# Reshaping a minibinder against an Arf-GAP domain

A loop phenylalanine, offering both an aromatic ring and a backbone that can accept hydrogen bonds, marks this site on an Arf-GAP domain-containing protein from Bilateria. Nearby lie aspartates and a hydrophobic stretch of helix. The binder is a helical minibinder of 93 residues.

Target sequence: MAASAKRKQEEKHLKLLREMSSLPPNRKCFDCDQRGPTYTDMTVGSFVCTSCSGILRGLNPPHRVKSISMTTFTQQEIEFLQKHGNEVSINYRIPSDKHF

Starting binder: PSLREKIIVHLPMLRMLLKRLERIKDEEIKKIVFKSAKETIKEALKLRKKQIGNDDDEEYKKEEEFYVEELNKAYHSNNLEEFLEEFEKLLKQ

Modelled complex:
Amino acid sequence: MAASAKRKQEEKHLKLLREMSSLPPNRKCFDCDQRGPTYTDMTVGSFVCTSCSGILRGLNPPHRVKSISMTTFTQQEIEFLQKHGNEVSINYRIPSDKHF
Amino acid sequence: PSLREKIIVHLPMLRMLLKRLERIKDEEIKKIVFKSAKETIKEALKLRKKQIGNDDDEEYKKEEEFYVEELNKAYHSNNLEEFLEEFEKLLKQ
């Protein structure tokens, strides 16, 4: 793969990520409502602040968190965030009494 | 950090996870969050066992099973806040 093609894909993904970050539900931390999330929780597809990202990283197993500005995202990761985000209610509903 | 401090940090972790269980509607994602909550409970109990000097592994395993089952019951009966309050009392003893 030519370096130019890889760079263009990364620029496209960064643009999409910035667009997602600007959507109203994603402008506040999923867990604490602090404005301006700085991380994604890639385990569940949410946008979170630095403090909450630290809590998530301490879980066992750790949730996988990625800095919005400091890391690159794959096409699959971008698609996962597009499907979920902080407005996770767009998925189907299943009875809550099912097995946990 | 002290052993007590290591135990107590599990409360904000659990509080976050239980709040997520109430907000998330995707069933596959809820399963992931529920598993994380179970592991958080197990880790806190393991550290508490070490703190109080209990070396009875069978008693610990029964305690672990008890609280995991209580979490499951609380989730399905919409009593997660009550579960968290009781677990907090346990960890802060």

Every structure and every effect on binding described here comes from computation rather than experiment. Each variant is made from the running best, initially the starting binder, and its replacements carry forward only if predicted binding improves.

## K19R+E27A

Q: How would binding shift if the binder took on K19R+E27A?

A: It is predicted not to shift. In binder helix 1, Lys19 only grazes target Asp31, whereas arginine hydrogen-bonds to that residue's backbone and forms a salt bridge with target Asp33. Binder position 27 has no lasting contact either way. The new bonds may merely repay the cost of displacing water.

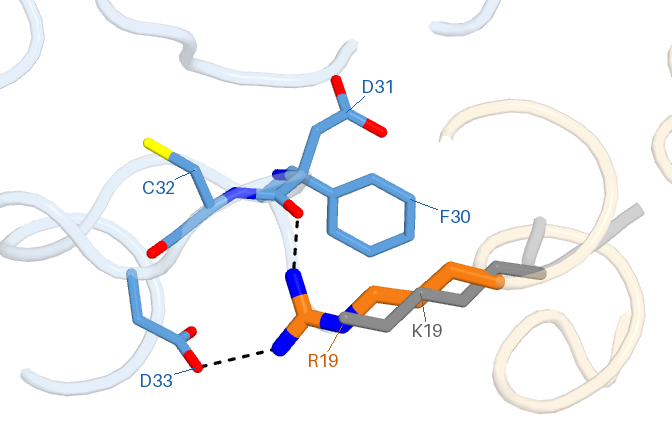
K19R beside target Phe30, Asp31 and Asp33, with the old side chain gray, the new one orange and target residues blue. Dashes in these pictures mark polar contacts in a single prediction; the text follows the consensus of the predictions, so the two can differ.

## R23Y+E27K

Q: Does R23Y+E27K undermine what the running best already does well?

A: Yes, it undermines predicted binding. Arg23, in binder helix 1, rests against target Phe30 and hydrogen-bonds to its backbone. Tyrosine keeps the packing but loses the bond. Since binder position 27 stays off the target, losing arginine is the likelier cause, though the pair does not isolate it.

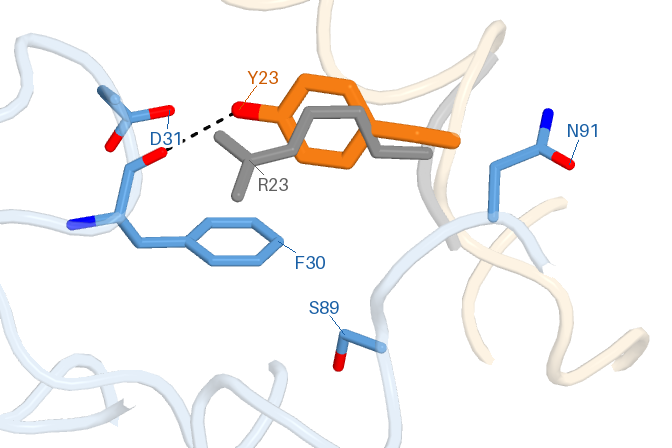
R23Y with target Phe30, Asp31, Ser89 and Asn91.

## I29L+V68A

Q: What does I29L+V68A mean for target engagement?

A: Stronger engagement is predicted, and this variant becomes the running best. In binder helix 2, Ile29 touches target Val44; leucine keeps that contact and also reaches target His84. Branching farther from the backbone may fit this surface better. Position 68, in binder helix 3, has no stable contact before or after, but an indirect contribution remains possible.

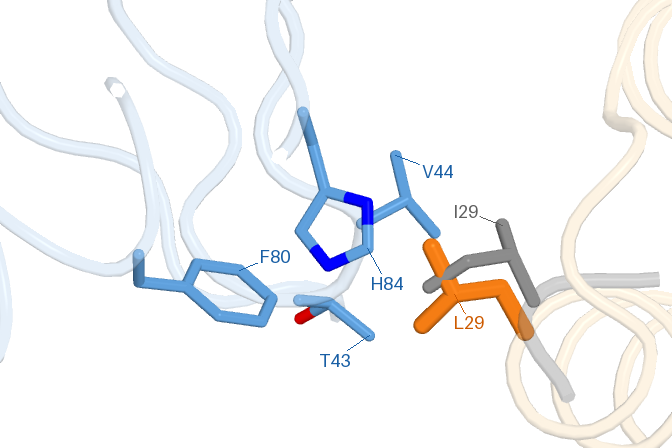
I29L with target Thr43, Val44, Phe80 and His84.

## R23I+E43L

Q: I'm deciding whether to order R23I+E43L. Should it bind better or worse than the running best?

A: Worse; predicted binding drops. Binder Ile23 still touches target Phe30, and Leu43 in binder helix 2 still touches target Asn60, but each loses its predecessor's hydrogen bond. Packing alone seems a poor substitute, although the cost cannot be divided between the replacements.

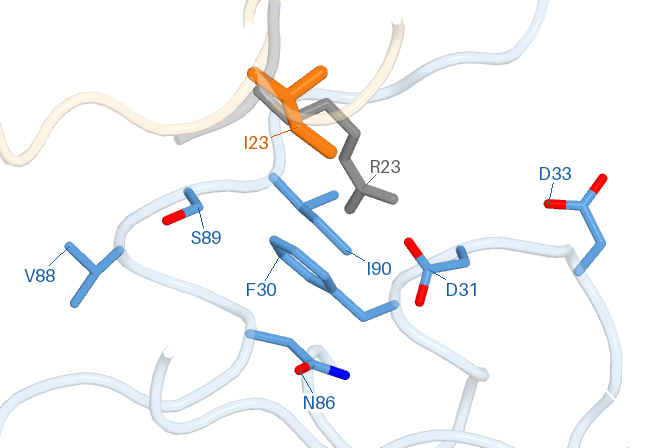
R23I with target residues including Phe30, Asp31, Asp33 and Val88.

## R20N+E43K

Q: What happens to binding if we go with R20N+E43K?

A: Modelled binding gets weaker, and the binder shifts position. Arg20, in binder helix 1, forms salt bridges with target Asp31 and Asp41, hydrogen-bonds to target Ser46, and lies against target Phe30 and Leu56. The shorter, neutral asparagine manages only the Phe30 contact and a hydrogen bond to Asp31. Binder Lys43 preserves the contacts with target Asn60, which points to R20N as the likelier cause.

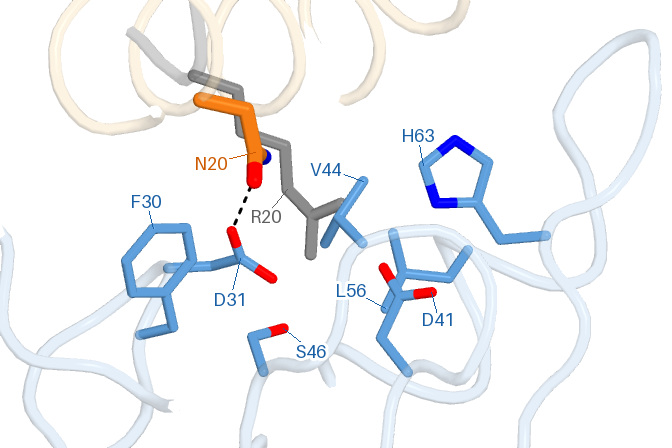
R20N with target Phe30, Asp31, Asp41, Ser46 and Leu56.

## D26E

Q: How would binding shift if the binder took on D26E?

A: It is predicted to weaken greatly. Asp26, in the loop between binder helices 1 and 2, lies against target His84, and glutamate gives up that contact. Binder Leu29 also loses His84, and binder Glu43 stops packing against target Asn60. The charge is unchanged, so the extra length probably disturbs a close local fit.

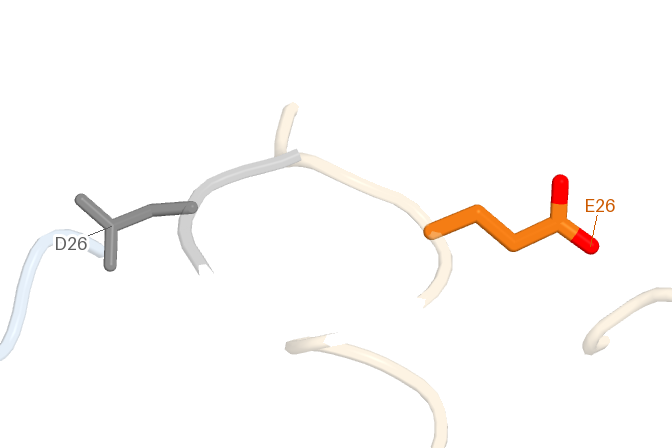
D26E, with the old binder laid onto the new pose and no target residue near enough to draw.

## S36N

Q: Does S36N undermine what the running best already does well?

A: No, it improves predicted binding and joins the running best. Ser36, in binder helix 2, scarcely reaches target His63. Asparagine hydrogen-bonds to His63 and to the backbone of target Asn60 and Pro61, while resting on target Leu59. Its amide reaches farther and can both donate and accept bonds, which appears to suit this loop.

Elsewhere, binder Lys19, Ile32 and Lys35 gain contacts. Binder Met13 lets go of target Ile55 and Gly58, and binder Glu43 loses its bond to target Asn60.

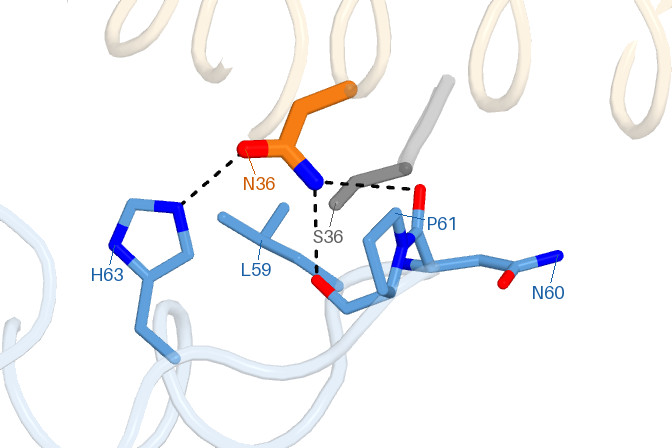
S36N with target Leu59, Asn60, Pro61 and His63.

## E70Q+L84K

Q: What consequence would you predict from E70Q+L84K?

A: No change in engagement is expected. Position 70, in binder helix 3, stays off the target. Leu84, in binder helix 4, only brushes target Ile94, so little seems lost when lysine drops that contact.

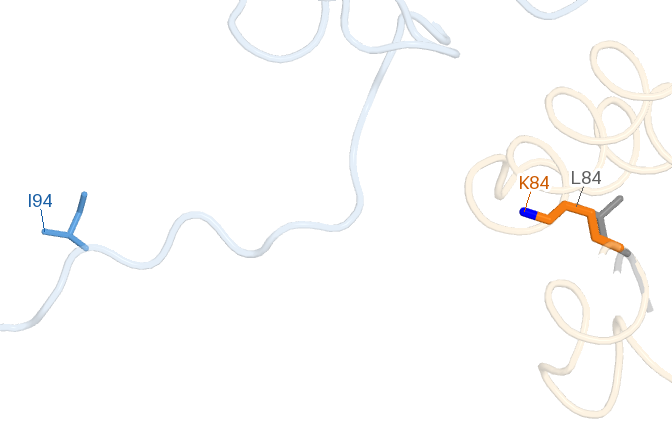
L84K with target Ile94.

## M13Q+E70Q

Q: If I order M13Q+E70Q, should I expect better or worse binding?

A: Neither; predicted binding is about the same. In binder helix 1, glutamine keeps Met13's contact with target Leu59 and adds a hydrogen bond to the backbone of target Gly58. Binder Glu43 regains its bond to target Asn60, while binder Lys19 loses its bond to target Asp31, so the changes may cancel. Binder position 70 remains uninvolved.

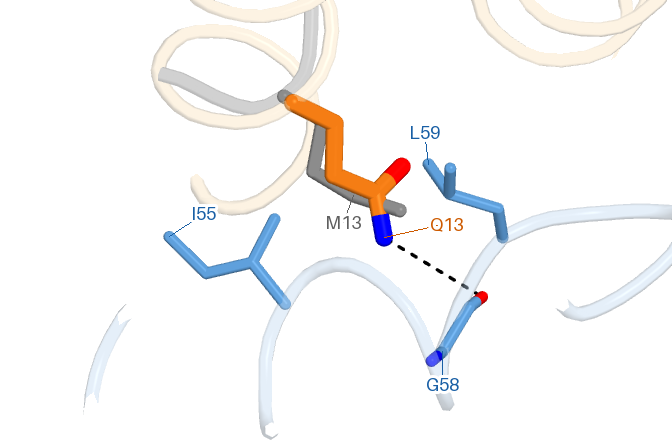
M13Q with target Ile55, Gly58 and Leu59.

## R20Y+K35E

Q: What happens to binding with R20Y+K35E?

A: Computed binding gets weaker. Binder Tyr20 nestles against target Phe30, Val44, Ser46 and Leu56 and hydrogen-bonds to target Asp41 and Ser46, but arginine's salt bridges are gone. In binder helix 2, K35E removes a contact with target Pro61. Either replacement could matter, and both make the binder more negative against a site bearing aspartates.

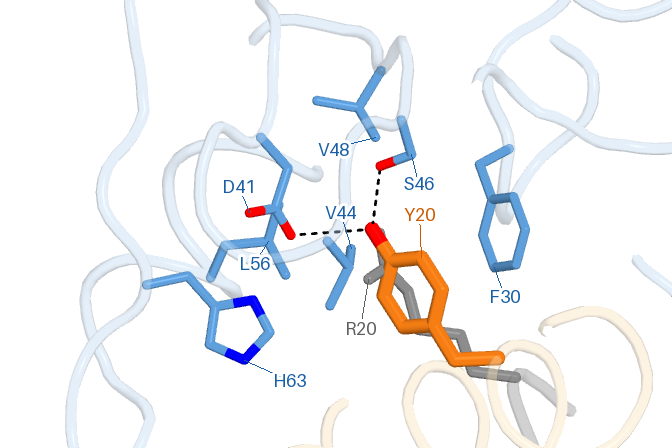
R20Y with target Phe30, Asp41, Val44, Ser46 and Leu56.

## V9M

Q: How would binding shift with V9M?

A: No shift is predicted. Neither valine nor the longer methionine holds a target contact from this position in binder helix 1.

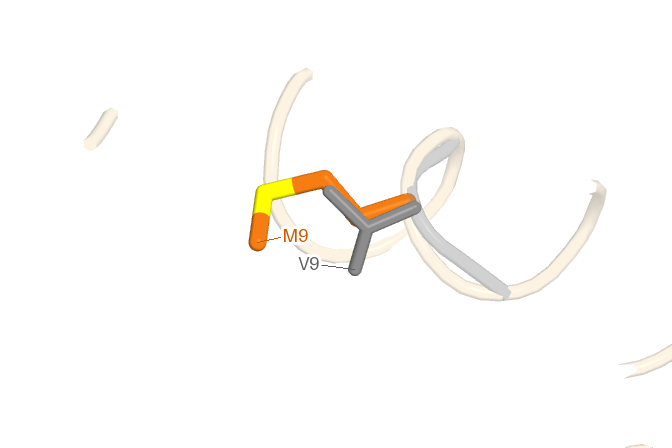
V9M, with no target residue near enough to draw.

## R23F

Q: Does R23F undermine the running best?

A: Yes, predicted binding falls. Binder Arg23 lies against target Phe30 and Val88 and bonds to the Phe30 backbone. Phenylalanine only skims both residues and cannot donate that bond. This lone replacement suggests that a ring cannot stand in for a flexible, positive side chain here.

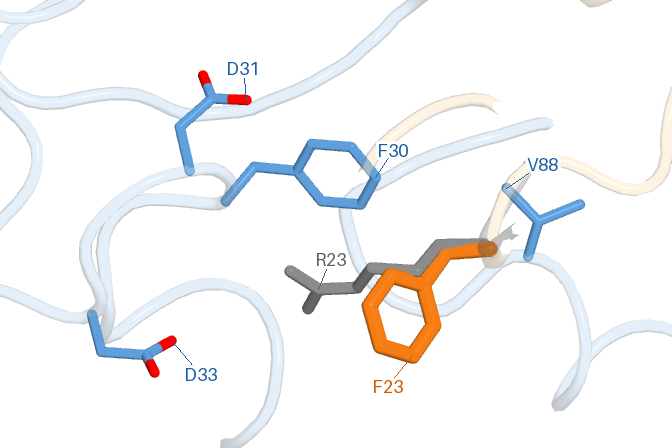
R23F with target Phe30, Asp31, Asp33 and Val88.

## M13Q

Q: What does M13Q alone mean for target engagement?

A: Engagement is expected to stay level. Binder Gln13 again keeps the contact with target Leu59 and bonds to the backbone of target Gly58. That bond may just offset the loss of methionine's hydrophobic character.

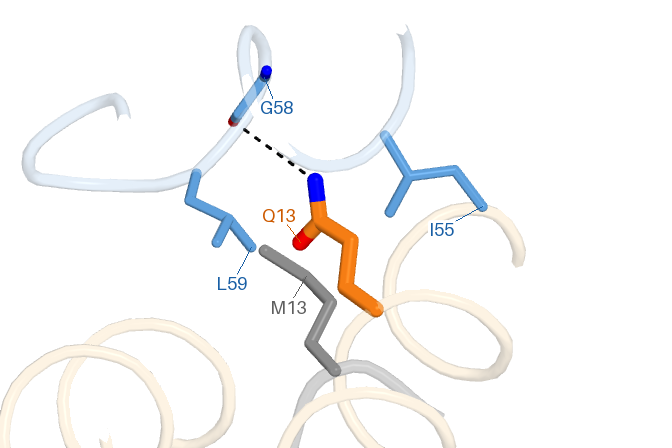
M13Q alone, with target Ile55, Gly58 and Leu59.

## L11F

Q: I'm considering L11F. Should it bind better or worse than the running best?

A: Neither; the prediction is about the same. Position 11, in binder helix 1, has no persistent target contact as leucine or phenylalanine, so the ring apparently adds nothing to the interface.

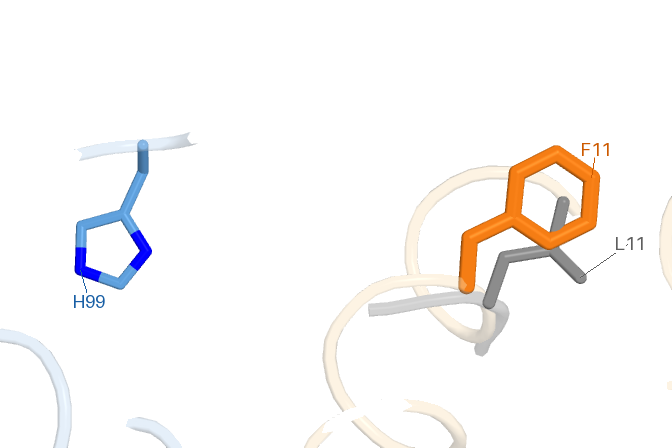
L11F with target His99.

## M13Q+R23K

Q: What happens if we go with M13Q+R23K?

A: Very little; modelled binding is roughly unchanged. Binder Gln13 still touches target Leu59. Binder Lys23 loses target Val88 but retains both the packing and the backbone bond at target Phe30. Lysine probably serves because, like arginine, it is a long, positive hydrogen-bond donor.

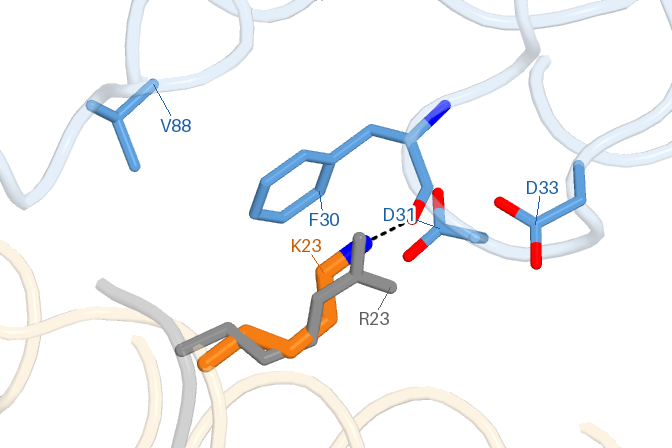
R23K with target Phe30, Asp31, Asp33 and Val88.

## K19M

Q: How would binding shift if the binder took on K19M?

A: It is predicted to hold steady. Binder Lys19 hydrogen-bonds to target Ser96 and the backbone of target Asp31; methionine instead lies against both and target Ile94. Binder Arg23 leaves target Phe30 to bond with the Ile94 backbone, and binder Glu82 gains a salt bridge with target Arg93. These new contacts may compensate for the lost ones.

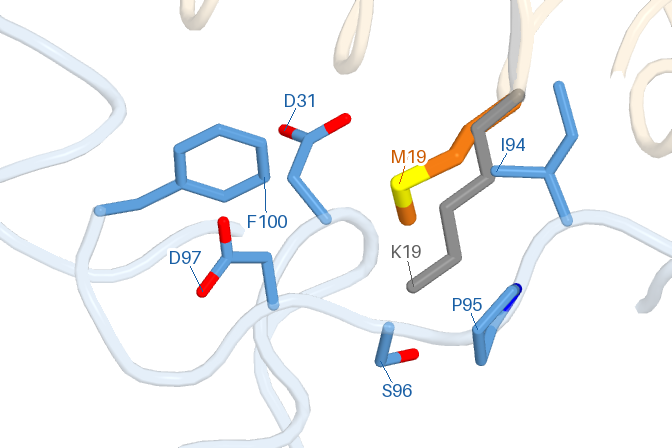
K19M with target residues including Asp31, Ile94 and Ser96.

## N36T

Q: Does N36T undermine what the running best already does well?

A: Yes, predicted binding weakens, and the binder shifts position. Threonine keeps the contact with target Leu59 but loses the bonds to target Asn60, Pro61 and His63. Along binder helix 2, Ile32, Lys35 and Glu39 also lose contacts. Like serine, threonine seems too short to secure this loop.

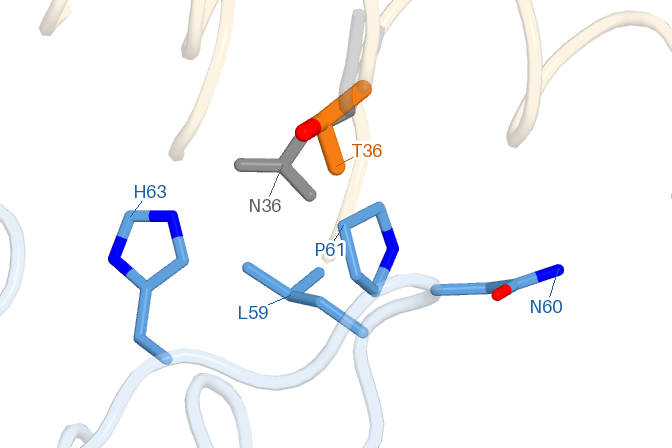
N36T with target Leu59, Asn60, Pro61 and His63.

## The resulting design

The overall best carries I29L+V68A+S36N. It is predicted to bind far better than the starting binder, with a confidently modelled interface.

Final binder: PSLREKIIVHLPMLRMLLKRLERIKDEELKKIVFKNAKETIKEALKLRKKQIGNDDDEEYKKEEEFYAEELNKAYHSNNLEEFLEEFEKLLKQ

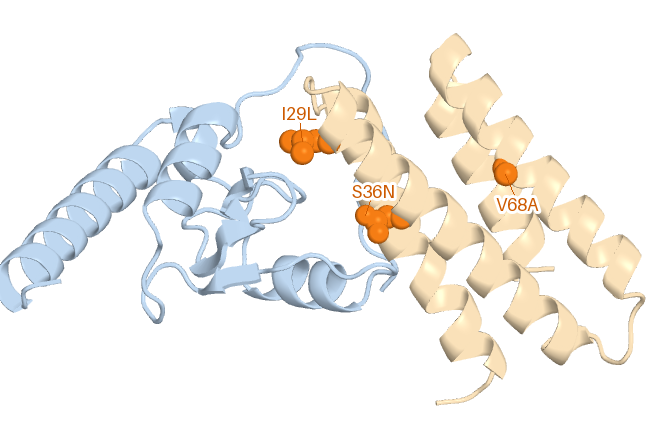
The whole final complex, with the target pale blue, the binder pale orange and side chains that differ from the start as orange spheres.

## What this target wants

On binder helix 1, the predictions favor arginine at position 20, facing target Asp31 and Asp41, and arginine or lysine at 23, beside target Phe30. Binder Met16 and Leu17 cover the hydrophobic patch around target Ile55, Leu56 and Leu59, though no variant tests them. In the binder's following loop and helix 2, the predictions favor aspartate at 26 and leucine at 29 against target His84, and asparagine at 36 to bond with the target loop from Asn60 to His63.

Binder positions 13 and 19 tolerate the replacements tried, while larger side chains at 9 and 11 bring no predicted gain. The predictions argue against lengthening binder Asp26, placing a short hydroxyl side chain at 36, or putting an aromatic or aliphatic residue at 23. Removing the positive charge at 20 also looks unfavorable, though that evidence comes only from paired replacements.